Nanobody mutations against a DUF177 domain-containing protein

A tyrosine on one of the target's strands, flanked in the site by threonines and a leucine, offered an aromatic surface in otherwise largely polar surroundings. The target was a DUF177 domain-containing protein from Chloroflexota, possibly a single domain of it, and the binder was a 114-residue nanobody. All structures were computed, and every gain or loss in binding described here was a prediction rather than a measurement.

Target sequence: MMKLSRLRFNFGFLLEADYGTSRRIELDYPSIQLSDDVTLTPLQGTLTATRTTEGIYIQGRLESSMSLDCVRCLDEAIVPLEIALDELYYYPPQVAPPGEHRVGEDGMIDLAPLVRELSLLALPIKVLCRPDCLGLCQECGANLNLGDCGCDESDIDPRLAMLESLLKNSGNAN

Starting nanobody: QVQLVESGGGLVQVGGSLRLSCVVSGSNFSKYAVGWYRQAPGKRREMVADIFVRGFTDYAGSVKGRFTISRDNAKKTSYLQMNNVKPEDTGVYYCRLAEGGGYWGQGTQVTVSS

Structure prediction before any mutation:
């Protein structure tokens, strides 16, 4: 049994309405999974659907965030998102140009594919838990944001490190 | 408070041209679609043209190719250029801003004479 999208809406009434007729859609999801790779927490805002001569125009702004792995320290990064919709869904679906969005024959629109795409496009190139993330220590893997791990990033042989210490101390002969 | 004021209506001969203006105040105009509607005597109000935030335009079949909707966000103004007008274009023309449930202007009369 196929699982139905939670962003699938019936606009059949709007297809029978006069051109220019519009309706508001309030979204208030504490959490919503759009695909295996996109979960939005929350997804909130208002969309307006307007009947045009070619279909239904969906416009509005949604506020959300995603939990992703920080590229530097691998801890959770909460990425805030503003998702702006401004798209025509063609009706009847047979007249839609190739690659364009379309209203289903039954008057249904599933907004999940569009919202997923816009969410991914809104992500920063580098996902960071914080702007100044220090990352992981190259020696021990410790999260440097939590404190200094005490490792030296030198890969000097310990026997050579002892020699350096001796040379440093001999400079203090007073 | 959102207010819309239409202007530019009047008497025009068949085949002539007329330009309507709609000045919007009290709104973040650039964030919302703007439309023009008309109502002829004894008929219900009908959509004439819409212009959306990113510039997509939509026209009623009866005016397509003759009328042009545009907007100037800096002036918070929408225009409806009416060319090659016909007697059927006679009516009161209203501007609509798609903020909230919609805001309407007071209308401006266009009368096409033969």

Residues are numbered sequentially along each chain, not by an antibody scheme. In the starting model, the nanobody's CDR2 lay across the target's Tyr57 and its surroundings. From the framework, Tyr37 hydrogen-bonded to the backbone of the target's Gly20, Arg44 formed a salt bridge with its Asp18, and Met47 rested against its Tyr19. Each mutant was built on, and compared with, the best design so far, called the template.

F52R, in CDR2, was predicted to destabilize the complex severely. The nanobody's Phe52 had lain against the target's Thr50, Thr52 and Tyr57, and with arginine the binder could not be placed reliably. A flexible, charged chain was probably a poor substitute for a flat ring against threonine methyl groups and a tyrosine.

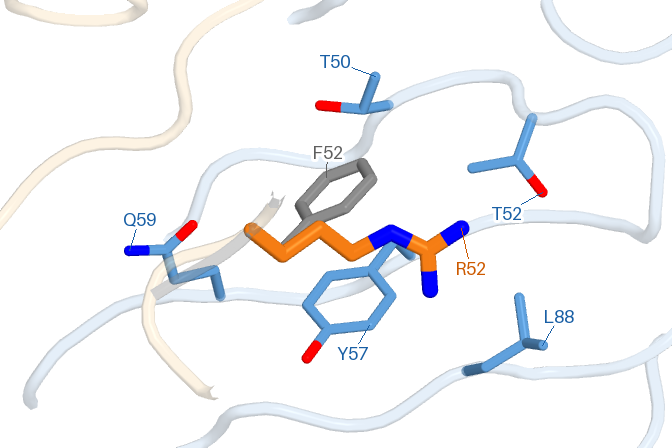
F52R laid onto the template's pose, with the old side chain gray, the new one orange, and target residues including Thr50, Thr52 and Tyr57 blue. The close-ups each come from a single predicted structure, whose polar contacts are dashed; some don't hold up in repeat predictions, and the text doesn't count them.

With F56W, also in CDR2, predicted affinity fell sharply. Phe56 had made nonpolar contact with the target's Tyr57 and Leu88, whereas the tryptophan mutant had no dependable binding arrangement. Aromatic character alone was apparently not enough, and the larger indole may have fitted poorly.

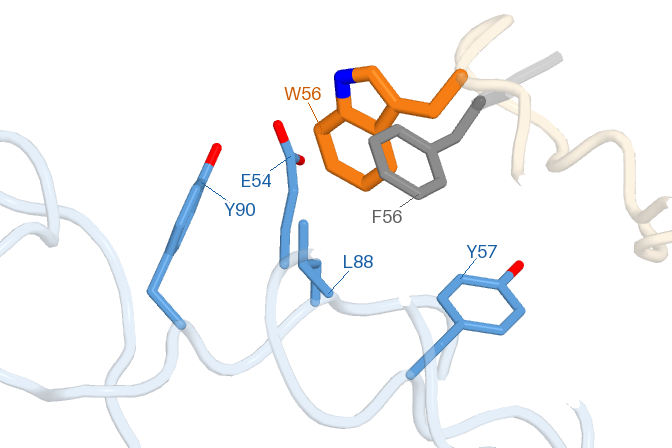
F56W beside the target's Glu54, Tyr57, Leu88 and Tyr90.

R54L was predicted to be very harmful. Arg54 of CDR2 had leaned against the target's Asp86 and formed a salt bridge with it, and leucine left the binder's position uncertain. A hydrocarbon side chain cannot compensate a nearby carboxylate, which may explain the loss.

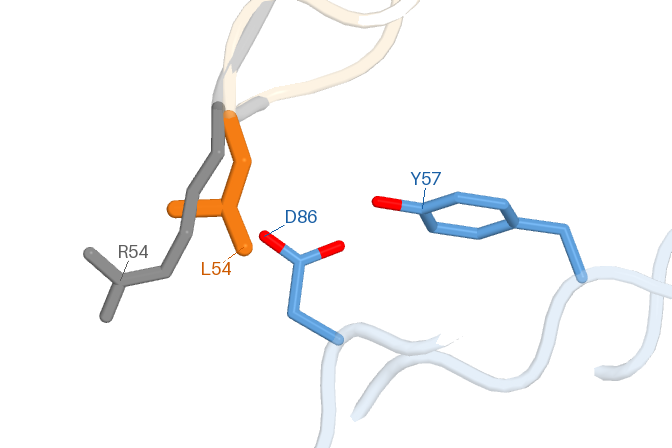
R54L superimposed on the template's pose, with the target's Tyr57 and Asp86.

The pair K31S and R54K was predicted to boost binding greatly, and this mutant became the template. In CDR1, Ser31 kept the hydrogen bond that Lys31 had made through its backbone to the target's Gln59. Lys54 still lay against the target's Asp86, but a hydrogen bond from its own backbone replaced the salt bridge. That bridge was thus dispensable in the model, although a positive charge near the aspartate may still have helped. Neither mutation was tried alone, so the gain could not be assigned to either.

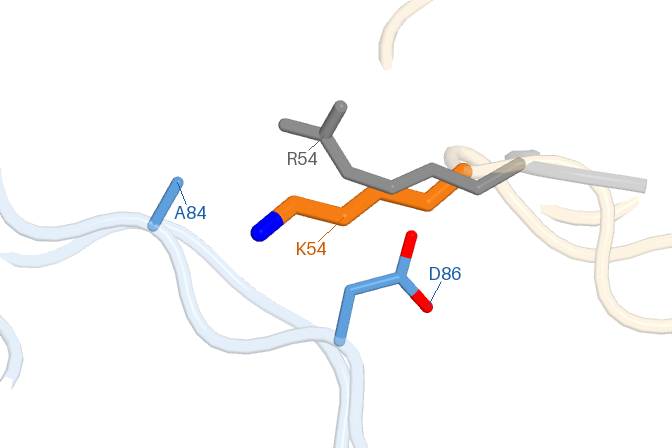
R54K near the target's Ala84 and Asp86.

The modelled interface deteriorated badly with S31A and F52A. The template's backbone bond from Ser31 to the target's Gln59, and its Phe52 contacts with the target's Thr50, Thr52 and Tyr57, gave way to an unresolved complex. Alanine can make the same backbone bond but cannot fill the space of a ring, so position 52 was the likelier cause, though this was not isolated.

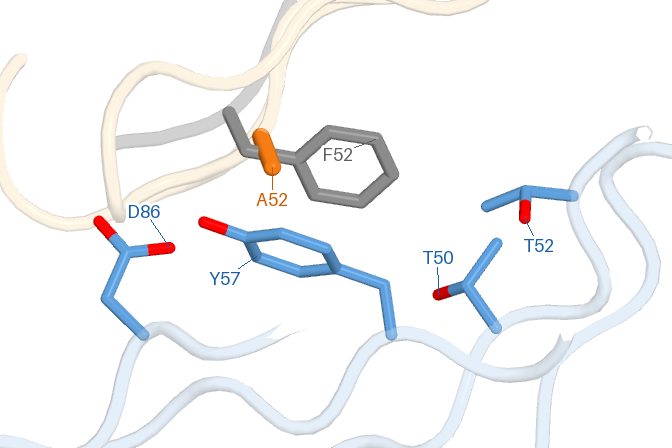
F52A overlaid on the template's pose, among the target's Thr50, Thr52, Tyr57 and Asp86.

S31A with F56N was predicted to diminish binding greatly. No trustworthy placement emerged, so neither the bond from position 31 to the target's Gln59 nor the contact of position 56 with its Tyr57 and Leu88 could be confirmed. A small polar amide would plausibly cover those side chains less well than phenylalanine, but S31A may have contributed.

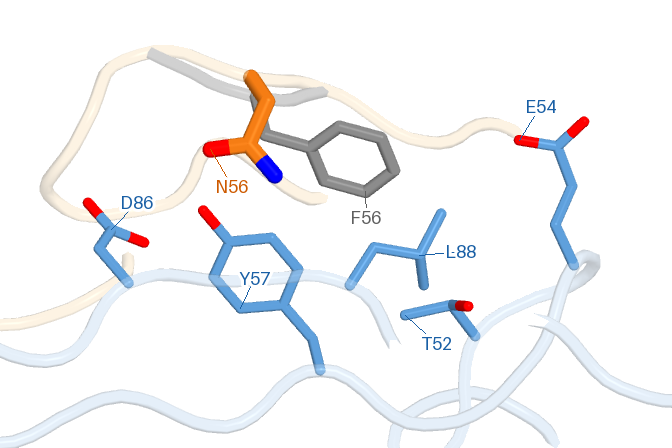
F56N set onto the template's pose, with target residues including Tyr57 and Leu88.

Predicted affinity fell with V53I, plainly but not drastically. Valine and isoleucine at this CDR2 position both rested against the target's Gln59, so the contacts did not explain the decline. The extra carbon may have been awkward to accommodate.

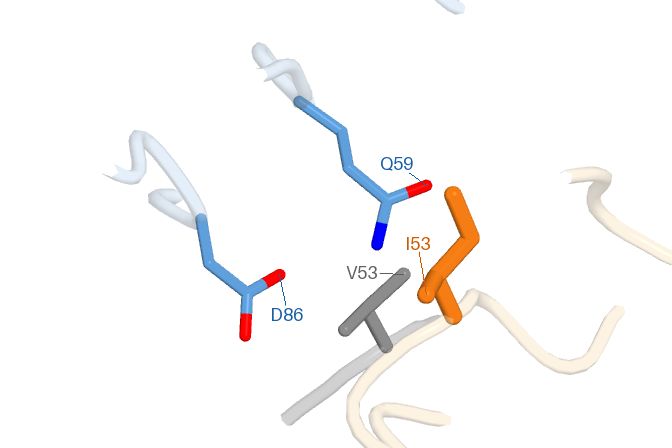
V53I next to the target's Gln59 and Asp86.

Together, D58Q and Y59K in CDR2 were predicted to destabilize the complex strongly. Asp58 had sat against the target's Thr52 and Thr53, hydrogen-bonding to both the side chain and the backbone of Thr53, while the nanobody's Tyr59 only grazed that threonine. The mutant could not be positioned with any certainty. A short carboxylate is well suited to accepting bonds from a hydroxyl and a backbone amide, so its loss was the more obvious suspect, although the lysine could not be excluded.

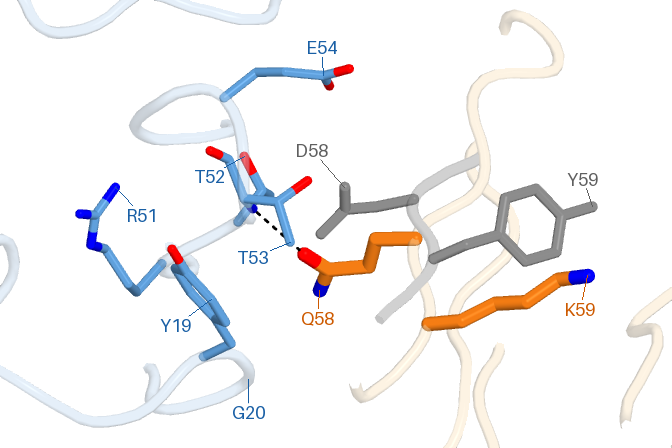
D58Q and Y59K with target residues including Thr52, Thr53 and Glu54.

F52D combined with V53W was predicted to be highly damaging. Phe52 had covered the target's Thr50, Thr52 and Tyr57, and Val53 had met its Gln59, but the mutant lacked a credible bound arrangement. Either a charge on the ring's nonpolar footing or a bulky indole in place of valine could have been responsible.

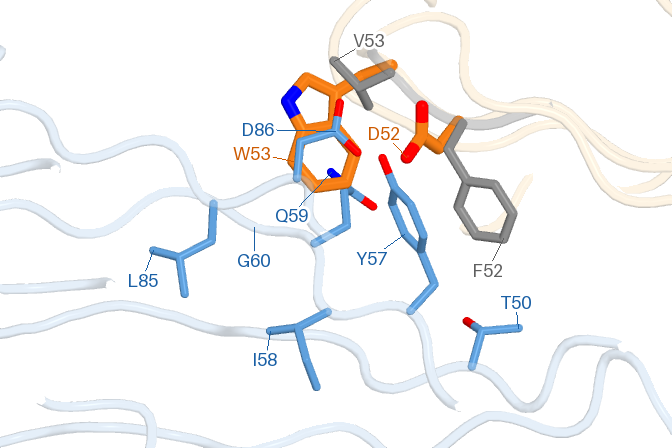
F52D and V53W laid onto the template's pose, with target residues including Thr50, Tyr57 and Gln59.

With A33I in CDR1 and Y59F in CDR2, the modelled interface became much worse. The faint contact of position 33 shifted from the target's Gln59 to its Thr50, and Phe59 brushed the target's Thr53 just as tyrosine had. Such marginal contacts did not account for so large a decline.

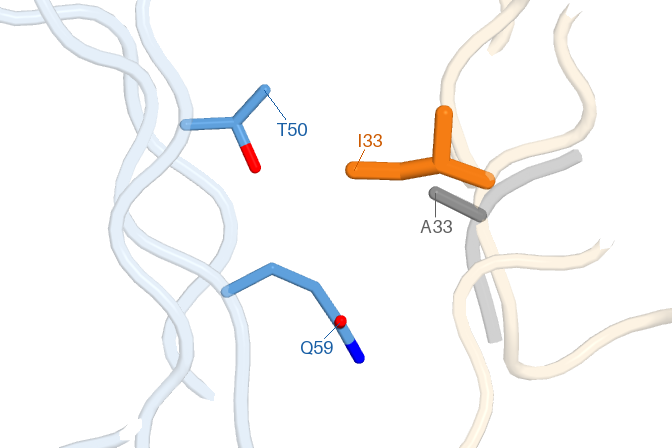
A33I near the target's Thr50 and Gln59.

S31R and D50E lowered predicted affinity steeply. Ser31 had supplied its backbone bond to the target's Gln59, and Asp50 of CDR2 had only skimmed the target's Gly20. With both side chains lengthened, the binder's placement became doubtful. Crowding or charge repulsion was possible, but the contacts identified no cause.

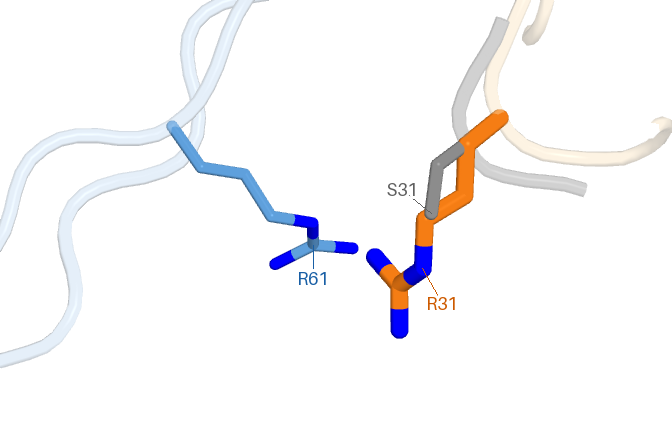
S31R and the target's Arg61.

F52I was predicted to diminish binding severely. Isoleucine preserved the hydrophobicity of Phe52, yet no reliable complex replaced the one in which the ring met the target's Thr50, Thr52 and Tyr57. Taken with the earlier substitutions, this suggested that the ring's size and flat shape mattered as well as its nonpolar character.

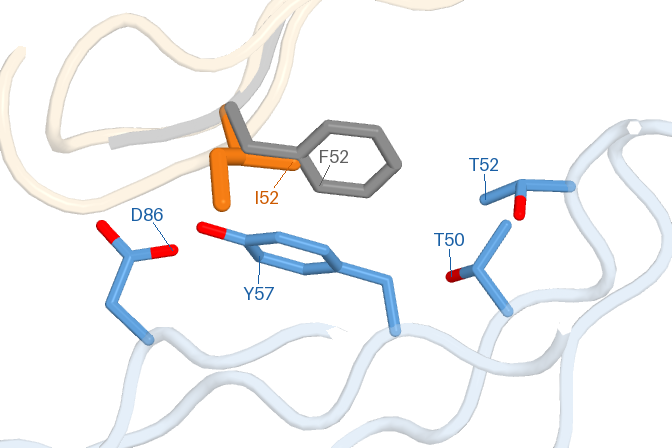
F52I superimposed on the template's pose, with the target's Thr50, Thr52, Tyr57 and Asp86.

G100Y, in CDR3, was predicted to be harmful. Gly100 had hydrogen-bonded through its backbone to the target's Arg24, and tyrosine lay against that arginine instead. Aromatic rings often pair well with arginine, but here the new contact apparently did not repay the loss of the bond or of glycine's flexibility.

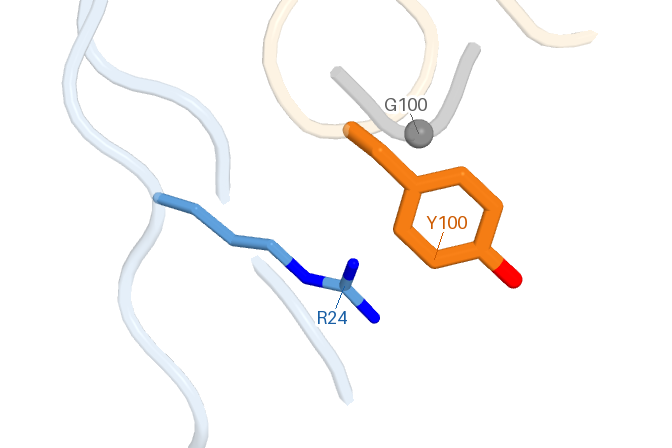
G100Y beside the target's Arg24.

A98F, also in CDR3, was predicted to stabilize the complex and was carried into the template. Ala98 had made no persistent contact, whereas Phe98 reached the target's Thr50. The nanobody's Tyr37 also came to rest against the target's Gly20, and its Arg96 gained a hydrogen bond to that glycine's backbone. The ring may have filled unused space and helped settle the neighboring residues.

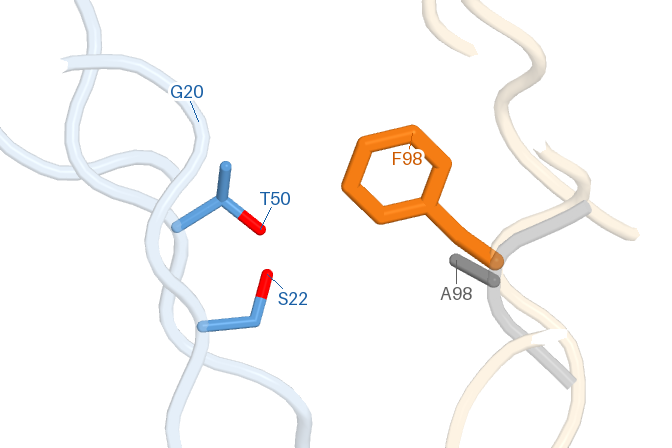
A98F with the target's Gly20, Ser22 and Thr50.

The modelled interface deteriorated sharply with F52Y and R96Q. Phe52 had lain on the target's Thr50, Thr52 and Tyr57, and Arg96 of CDR3 had hydrogen-bonded to its Ser22 and Gly20 backbone. The mutant had no well-defined placement. The added hydroxyl may have lacked room, or glutamine may have been too short to make arginine's bonds; the pair did not distinguish these possibilities.

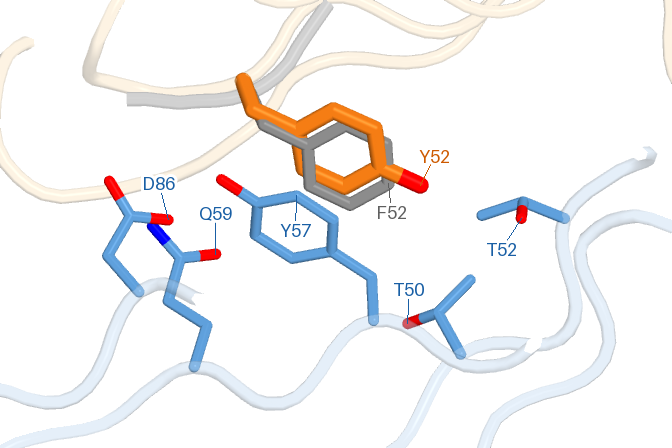
F52Y overlaid on the template's pose, with target residues including Thr50, Thr52 and Tyr57.

The best design overall carried K31S, R54K and A98F. Its interface was modelled with confidence, and its predicted binding was far better than that of the starting nanobody.

Final nanobody: QVQLVESGGGLVQVGGSLRLSCVVSGSNFSSYAVGWYRQAPGKRREMVADIFVKGFTDYAGSVKGRFTISRDNAKKTSYLQMNNVKPEDTGVYYCRLFEGGGYWGQGTQVTVSS

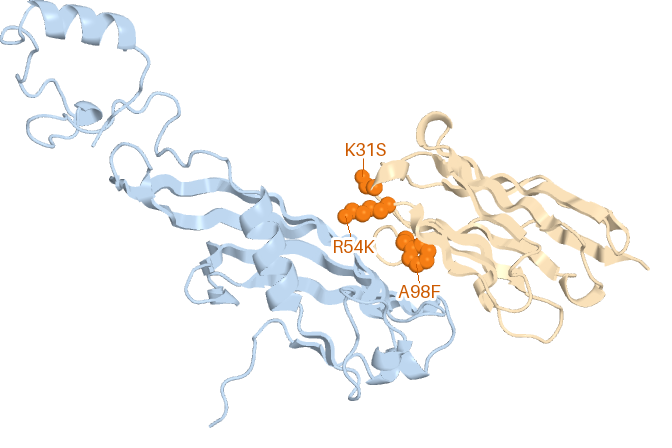
The final complex, with the target pale blue, the nanobody pale orange, and side chains that differ from the start as orange spheres.

The predictions favored phenylalanines at binder positions 52, 56 and 98, covering the target's Thr50, Thr52, Tyr57 and Leu88. Around them they favored polar partners: Asp58 for the target's Thr53, Arg96 for its Gly20 and Ser22, and Lys54 beside its Asp86, although lysine's advantage appeared only together with Ser31. Framework Tyr37, Arg44 and Met47 met the target's Asp18 to Gly20 stretch but were never varied. The clearest changes to avoid were arginine or isoleucine at binder position 52, tryptophan at 56 and leucine at 54, followed by isoleucine at 53 and tyrosine at 100. Added bulk was predicted to help only at position 98, where an alanine that made no lasting contact gave way to a ring that reached the target.